# Building a minibinder against an Hpt domain, change by change

The target is an Hpt domain-containing protein from an unclassified member of the Lachnospiraceae. Hpt domains are small helical proteins that typically pass phosphoryl groups along bacterial signaling pathways by way of a histidine. The sequence used here may be one domain of a longer protein.

Target sequence: MDLQTKMRLERLGMDVPSTLARFLDNEKMLIKFLKKFEADDNMVKLTAAIKGGDVKTAFEAAHVLKGISANLSLGNLNTLISEQTELLRKEHLTQAGKMLPEVQEAYDEAKQIISILKV

The binder is a minibinder of 64 residues, and this is the starting version.

Starting design: LSLARFSKAISKQGFSEETLEKGFEFFWMYMQNPDDVDSIEEEAETDDEREQVKILARLVKEYS

Co-folded model of the target and the binder:
Amino acid sequence: MDLQTKMRLERLGMDVPSTLARFLDNEKMLIKFLKKFEADDNMVKLTAAIKGGDVKTAFEAAHVLKGISANLSLGNLNTLISEQTELLRKEHLTQAGKMLPEVQEAYDEAKQIISILKV
Amino acid sequence: LSLARFSKAISKQGFSEETLEKGFEFFWMYMQNPDDVDSIEEEAETDDEREQVKILARLVKEYS
């Protein structure tokens, strides 16, 4: 992996060596699964569910994003979505809604960085 | 993390690179819908792919 790609992923809070090891040191496979995250619709589902007052659907979407961000080592997003997931587990919808701007910003930054990665 | 355990288990199976990649694909799908394993298996195009998915699903559950 070149230095530029490593630095881009580190801006997302990724520990690049440990994340590569999870993908059997296969950079192409890691980038492929990052591109799958870019196409994931759980952030759209989460936002719509919170705005619609559907705490169960919001929790389910947040829980998936938490798992995805943890396994892809998207540390900045994972920290925020983990906190939001716990608020939703406790049915604290208003508090979870107040986190949406921060969660969306971390998600958008991840998508932006991932979009410029070359396979 | 569950992906790290899955990766370690699948790497020991002697699978081809193509089969390993399919295994990570299945893990990705399972993360999104852990209760819909039969739906994921229905997306397999051949009987051979379906048998591989069954083995990989067992590994995901065993090591997650």

Every structure and every binding effect described here is computed; none has been measured in a laboratory.

The site on the target is mostly helical. Phe23, Met29, Phe33, Phe37, Ile68 and Leu72 give it a greasy character, Arg22, Lys32 and Lys36 add positive charge, and Leu24 and Asn26 sit in a loop. The binder covers it with its first two helices. In helix 1, Leu3 meets Phe23 and Asn71, while the Ser7 side chain hydrogen-bonds to the backbone of Arg22. In helix 2, Phe24 and Trp28 cover the greasy surface, and Glu21 and Glu25 pair with the lysines. Each candidate below changes the working design, meaning the best version so far.

## 1. Ala57 to Lys

This candidate changes Ala57, in the binder's helix 3, to Lys, and predicted affinity increases. The modelled contacts don't explain why: neither side chain steadily touches the target, and the only shift is that the binder's Trp28 loses Leu72. The new lysine is carried forward in the working design.

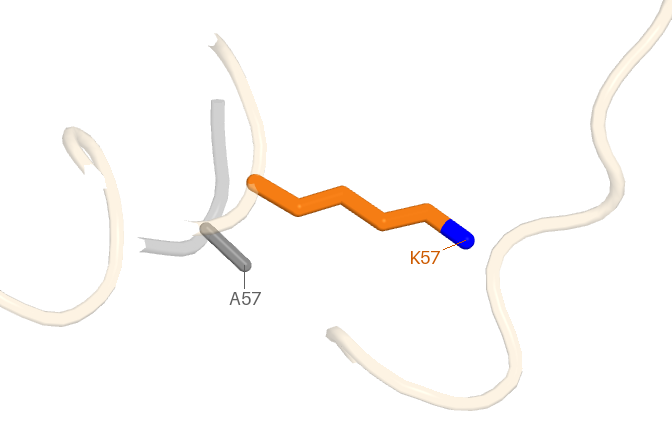
Ala57 to Lys, with the old side chain in gray and the new one in orange; no target residue, which would be blue, is close enough to be drawn. Here and below, any dashes link polar atoms that lie close in one sampled model; a bond that most other predictions lack is treated as absent in the text.

## 2. Leu3 to Pro

Leu3, near the start of helix 1, becomes Pro, a change the calculation disfavors. Leucine rests on the target's Phe23 and Asn71, and its backbone hydrogen-bonds to Asn71. Proline keeps Asn71 and meets Arg22, but loses Phe23 and the hydrogen bond. Its rigid ring, a poor fit for most helices, may be part of the problem. The working design keeps Leu3.

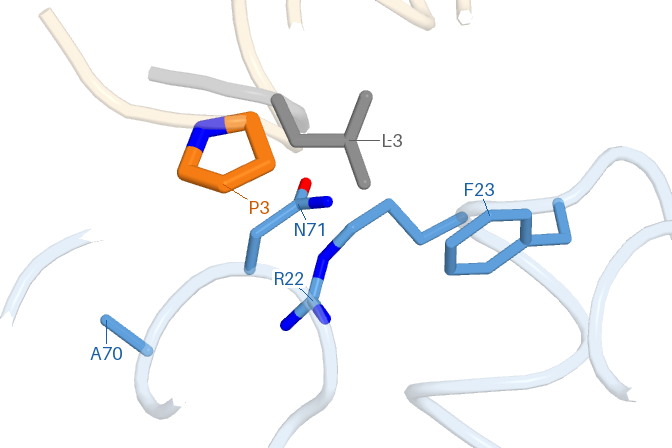
Leu3 to Pro, near the target's Arg22, Phe23, Ala70 and Asn71.

## 3. Ala4 to Gly

Here Ala4, in helix 1, becomes Gly, and predicted binding is essentially unchanged. Alanine only grazes the target's Arg22, and glycine does the same. With so little side chain involved either way, a neutral result is unsurprising. Ala4 stays.

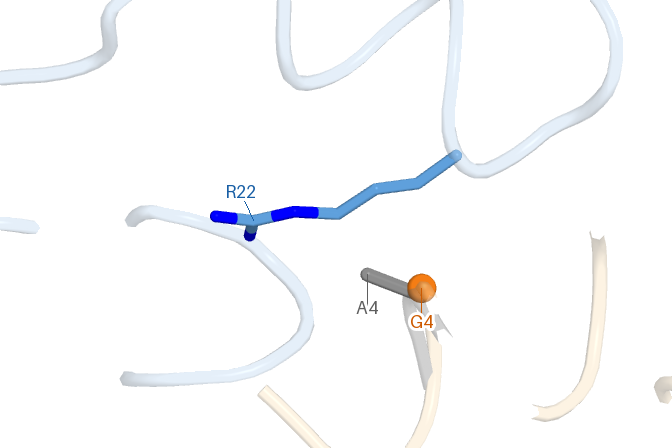
Ala4 to Gly, beside the target's Arg22.

## 4. Glu25 to Leu

Glu25, in helix 2, changes to Leu, and predicted binding is reduced. The glutamate forms salt bridges with the target's Lys32 and Lys36 and lies against Phe33. Leucine makes only slight contact with Phe33 and Lys36. It carries no charge to pair with the lysines, which probably outweighs its greasier character. Glu25 is retained.

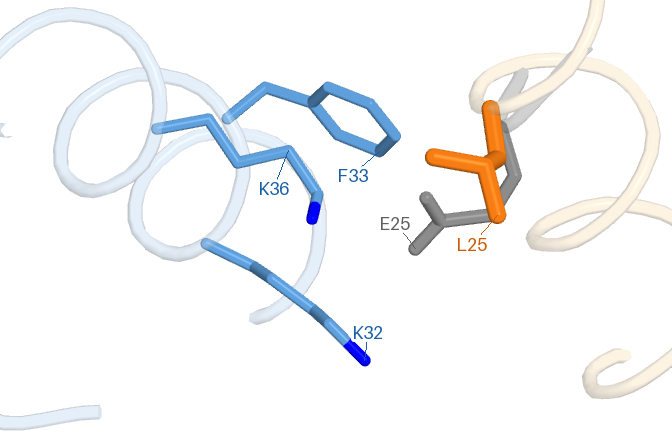
Glu25 to Leu, near the target's Lys32, Phe33 and Lys36.

## 5. Leu3 to His

Position 3 changes again, this time from Leu to His, with a predicted effect close to zero. Histidine keeps the contacts with the target's Phe23 and Asn71 and gains both contact and a hydrogen bond with Arg22, while the backbone hydrogen bond to Asn71 disappears. The new polar contact may offset the lost one. Leu3 remains in the working design.

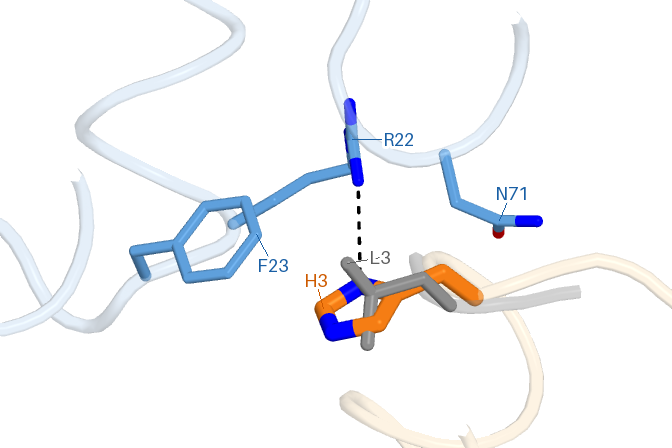
Leu3 to His, near the target's Arg22, Phe23 and Asn71.

## 6. Phe24 to Val

Phe24, in helix 2, becomes Val, and the calculation sees no real difference. Phenylalanine sits among the target's Phe23, Leu24, Met29 and Phe33; valine is smaller and gives up only Leu24. Both side chains are nonpolar, which seems to be enough for this greasy patch. Phe24 stays in place.

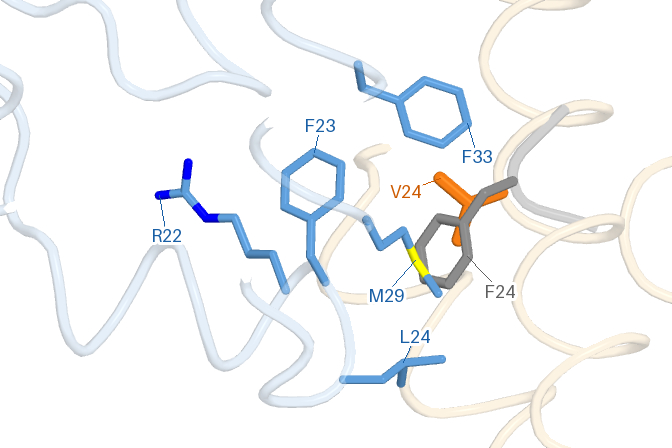
Phe24 to Val, near the target's Arg22, Phe23, Leu24, Met29 and Phe33.

## 7. Ser7 to Ile

With Ser7, in helix 1, changed to Ile, the predicted effect is negative. Serine's side chain hydrogen-bonds to the backbone of the target's Arg22. Isoleucine cannot form that bond and instead lies against Phe23 and Leu24. Nearby, the binder's Glu25 also loses its salt bridge with Lys32. The lost polar contacts plausibly cost more than the new greasy ones return. Ser7 is kept.

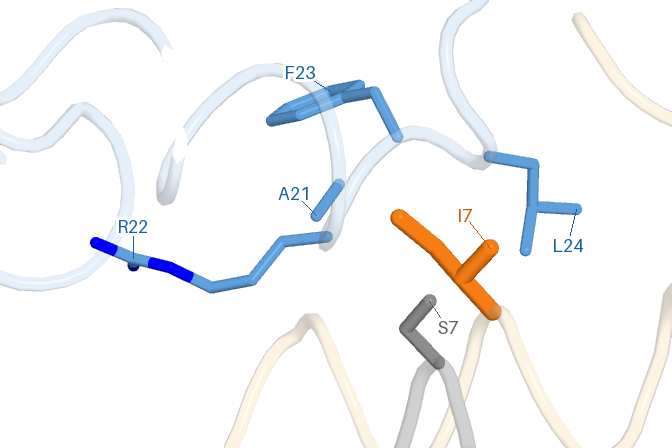
Ser7 to Ile, near the target's Ala21, Arg22, Phe23 and Leu24.

## 8. Leu3 to Met, Ser11 to Ile, Glu21 to His, Met31 to Lys

These four changes fall in helices 1 and 2, and together they are predicted to impair binding severely. In the working design, Leu3 meets the target's Phe23 and Asn71, Ser11 meets Leu24, Glu21 pairs with Lys32 beside Met29, and Met31 rests on Asn71. The model cannot place the altered binder reliably, so its new contacts are unknown. Losing the negative charge opposite Lys32 may contribute, but no single change can be blamed. None is adopted.

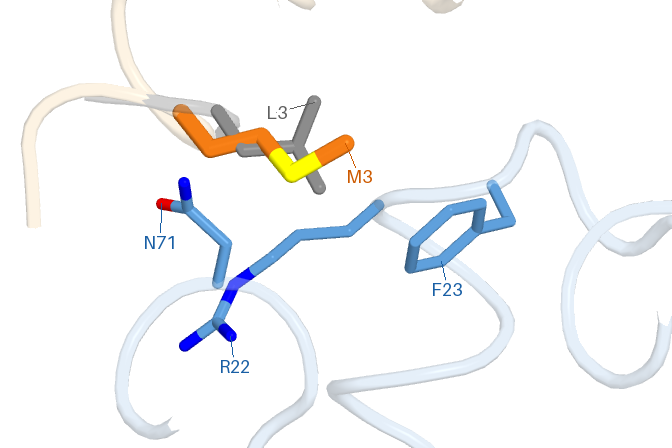
Leu3 to Met, near the target's Arg22, Phe23 and Asn71.

## 9. Trp28 to Leu

Trp28, in the middle of helix 2, becomes Leu, and predicted affinity decreases. Tryptophan spans the target's Phe33, Lys36, Phe37 and Ile68, whereas leucine reaches only Phe33 and Lys36. The binder's Glu21 also swaps its salt bridge with Lys32 for a hydrogen bond to Asn26. Leucine is greasy too, so its smaller size is the likelier weakness. Trp28 stays.

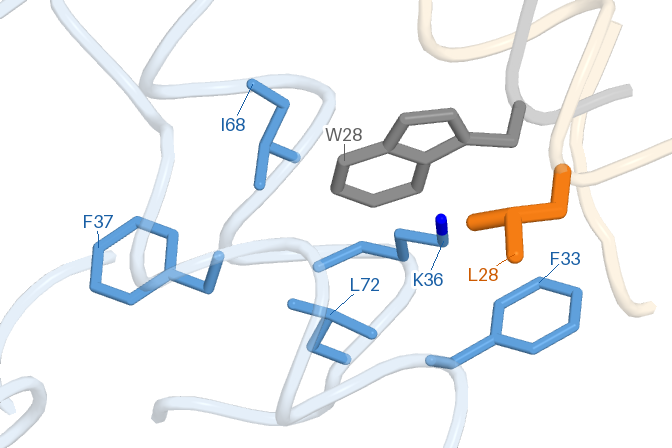
Trp28 to Leu, near the target's Phe33, Lys36, Phe37, Ile68 and Leu72.

## 10. Trp28 to Val

The same tryptophan now becomes Val, and the calculation disfavors this strongly. No dependable arrangement of the complex emerges, so valine's contacts cannot be described. Valine is smaller still than leucine, and it probably covers too little of the broad surface that Trp28 occupies. The working design is unchanged.

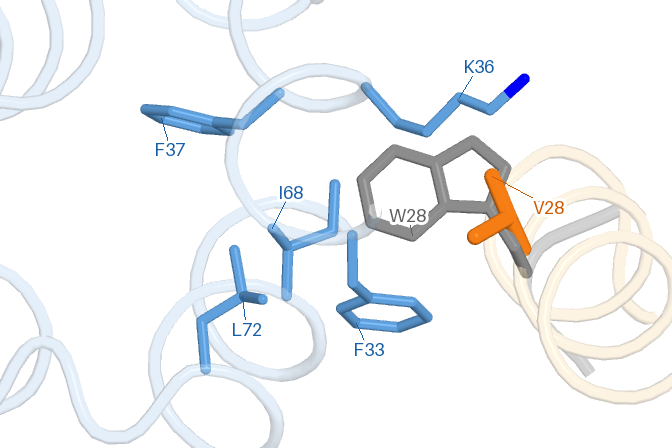
Trp28 to Val, near the target's Phe33, Lys36, Phe37, Ile68 and Leu72.

## 11. Leu20 to Asn

Leu20, in helix 2, changes to Asn, and predicted binding is much improved. The contacts offer no explanation: leucine and asparagine both rest on the target's Leu24, and the binder's Ser11 even loses its own contact there. Asn20 joins Lys57 in the working design.

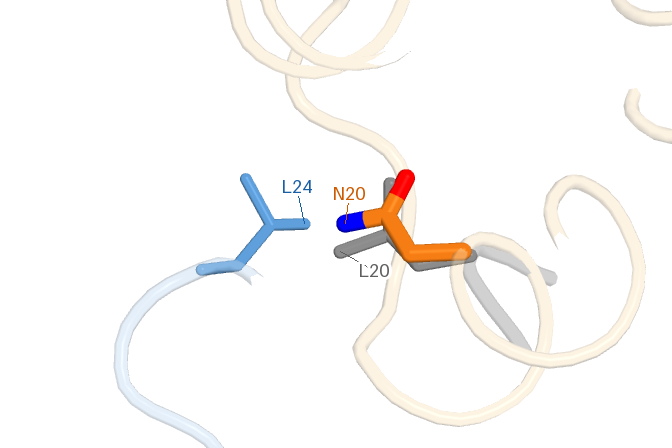
Leu20 to Asn, beside the target's Leu24.

## 12. Ser2 to His, Ser7 to His, Glu21 to Gly, Phe24 to Trp

This candidate changes Ser2 in the opening loop, Ser7 in helix 1, and Glu21 and Phe24 in helix 2. Its predicted affinity falls sharply. Before the changes, Ser2 only grazes the target's Asn71, Ser7 hydrogen-bonds to the backbone of Arg22, Glu21 pairs with Lys32, and Phe24 fills the greasy patch around Phe33. Afterward, the model settles on no trustworthy pose. Glycine cannot replace glutamate's charge, which may matter, but the four effects cannot be separated. All four original residues stay.

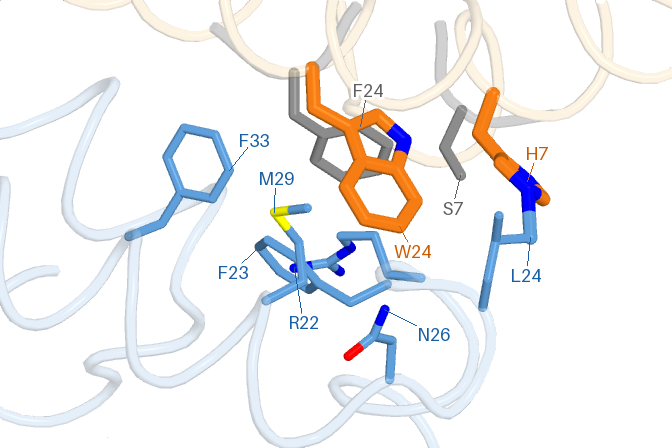
Phe24 to Trp and Ser7 to His, near the target's Arg22, Phe23, Leu24, Asn26, Met29 and Phe33.

## 13. Phe6 to Tyr, Gln32 to Thr, Pro34 to Leu, Glu42 to Gly

Phe6 is in helix 1, Gln32 in helix 2, and Pro34 and Glu42 in loops; changed together, they are predicted to improve binding. Gln32 gives up hydrogen bonds to the target's Asp40 and Asn42, and Thr32 meets Val64 and Ile68 instead. Leu34 touches Glu60, which Pro34 did not. Positions 6 and 42 make no steady contact before or after. Elsewhere, the binder's Trp28 regains Leu72, Met31 reaches Gly67, and Asp35 hydrogen-bonds to His63. The added contacts may help, though the share of each change is unknown. All four enter the working design.

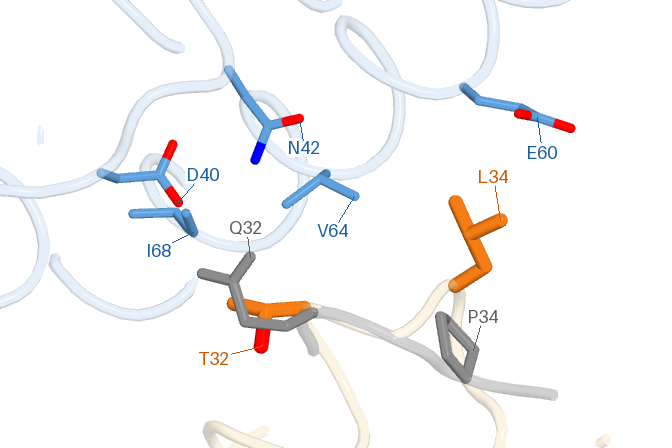
Gln32 to Thr and Pro34 to Leu, near the target's Asp40, Asn42, Glu60, Val64 and Ile68.

## 14. Asn20 to Tyr, Phe24 to Arg, Phe27 to Pro, Met31 to Glu

All four changes lie in helix 2, and the predicted effect is strongly negative. Asn20 touches the target's Leu24, Phe24 sits among Phe23, Leu24, Met29 and Phe33, Phe27 brushes Asn71, and Met31 meets Gly67, Ile68 and Asn71. The new version has no reliable modelled position on the target. Proline tends to disrupt helices, and two of the other changes put charge where greasy side chains were; any of these could contribute. The working design stands.

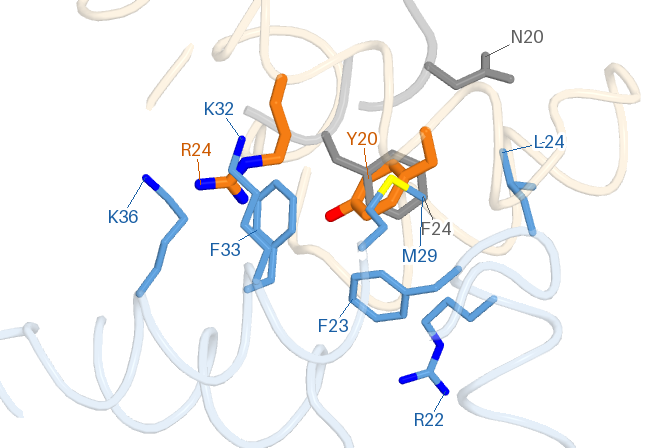
Phe24 to Arg and Asn20 to Tyr, laid onto the earlier design's pose, near the target's Arg22, Phe23, Leu24, Met29, Lys32, Phe33 and Lys36.

## 15. Ala4 to Phe, Phe24 to Met, Glu25 to Arg, Phe27 to His

One change falls in helix 1 and three in helix 2, and the calculation strongly disfavors the set. Ala4 rests on the target's Arg22, Phe24 on its greasy patch, and Phe27 lightly on Asn71, while Glu25 pairs with Lys32. Once more the altered binder cannot be placed with confidence. Arginine at position 25 would set positive charge near a lysine, a likely handicap, but the set doesn't isolate it. Nothing is carried forward.

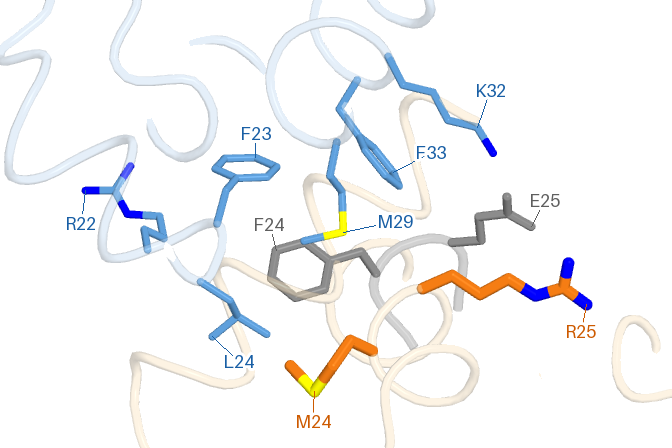
Phe24 to Met and Glu25 to Arg, laid onto the earlier design's pose, near the target's Arg22, Phe23, Leu24, Met29, Lys32 and Phe33.

## 16. Phe27 to Glu

Phe27, in helix 2, becomes Glu by itself, and predicted binding is reduced. Phenylalanine hardly contacts the target's Asn71, while glutamate hydrogen-bonds to it. Yet contacts fade elsewhere: the binder's Ala4 loses Arg22, Trp28 loses Leu72, and Leu34 loses Glu60. The new hydrogen bond apparently doesn't make up for these losses. Phe27 remains.

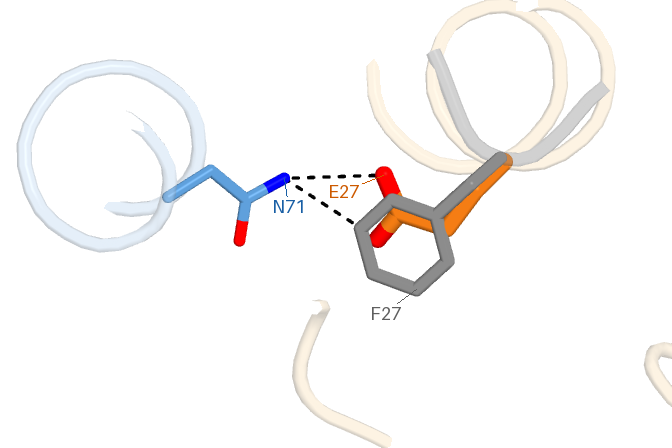
Phe27 to Glu, beside the target's Asn71.

## 17. Trp28 to Asn

Trp28 changes to Asn, and predicted affinity drops by a large margin. Asparagine still meets the target's Phe33 and Lys36 but loses Phe37, Ile68 and Leu72. The binder's Glu21 also loses its salt bridge with Lys32. A small polar side chain is probably a poor substitute for a large aromatic one on this greasy surface. Trp28 is kept.

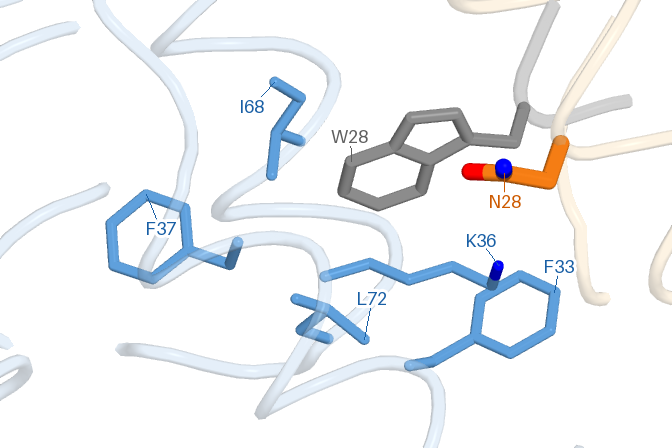
Trp28 to Asn, near the target's Phe33, Lys36, Phe37, Ile68 and Leu72.

## 18. Ala4 to Tyr, Glu25 to Gln, Leu34 to Phe, Asp35 to Ser

These changes touch helix 1, helix 2 and the loop after it, and together they are predicted to weaken binding greatly. Tyr4 has less contact with the target's Arg22 than Ala4 had. Gln25 keeps Phe33 but loses the salt bridge with Lys32, as expected for a neutral side chain. Phe34 no longer meets Glu60, and Ser35 lacks Asp35's hydrogen bond to His63. The individual costs cannot be separated, and the working design stays as it was.

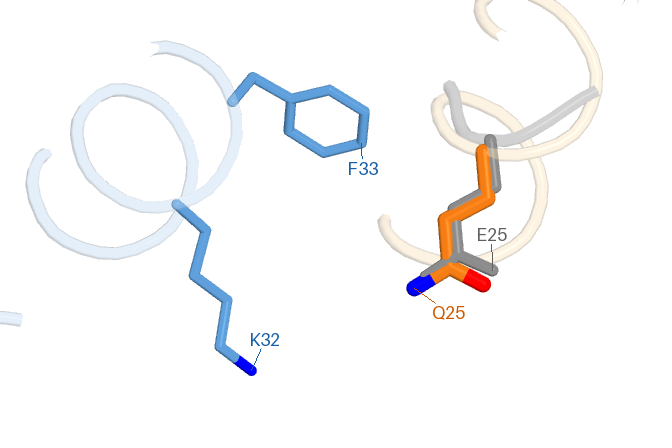
Glu25 to Gln, near the target's Lys32 and Phe33.

## The final design

The overall best is the version reached with candidate 13. It combines Lys57, Asn20, Tyr6, Thr32, Leu34 and Gly42, and its predicted affinity is far above that of the starting design.

Final design: LSLARYSKAISKQGFSEETNEKGFEFFWMYMTNLDDVDSIEGEAETDDEREQVKILKRLVKEYS

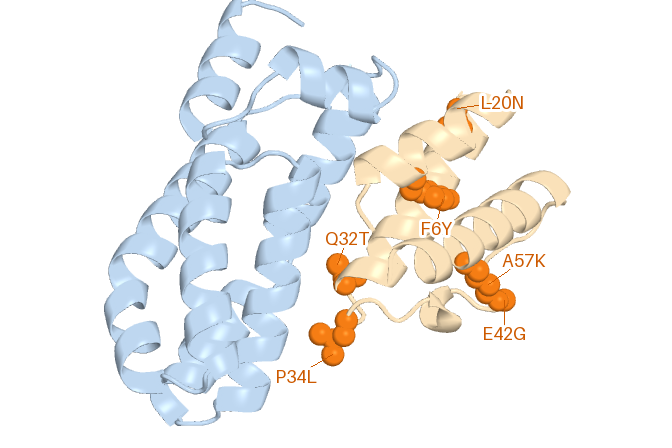
The whole final complex, with the target in pale blue, the binder in pale orange, and the side chains that differ from the start as orange spheres.

## What this target wants from a binder

The predictions favor a large aromatic side chain at position 28, set against the target's Phe33, Lys36, Phe37, Ile68 and Leu72. Leucine, valine and asparagine all do worse there. Position 25 favors a negative charge facing Lys32: leucine is worse alone, and glutamine and arginine appear only in sets that fail. Glu21 seems to play a similar role, though it is changed only alongside other residues.

Position 7 favors a small polar side chain that can hydrogen-bond to the backbone of Arg22, and isoleucine is disfavored. Position 3 accepts leucine or histidine but not proline. Position 24 accepts phenylalanine or valine against its greasy patch. Position 4 tolerates alanine or glycine, while larger residues there appear only in failing sets. Phe27 is better left alone than made glutamate, despite its faint contact.

Asn20 and Lys57 are favored for reasons the contacts don't reveal. Thr32 and Leu34 belong to a helpful set, but their separate worth is untested. The things to avoid are shrinking Trp28, removing the charge at position 25, and trading Ser7 for a greasy residue. Changing several contact residues of helix 2 at once also fares badly in these predictions.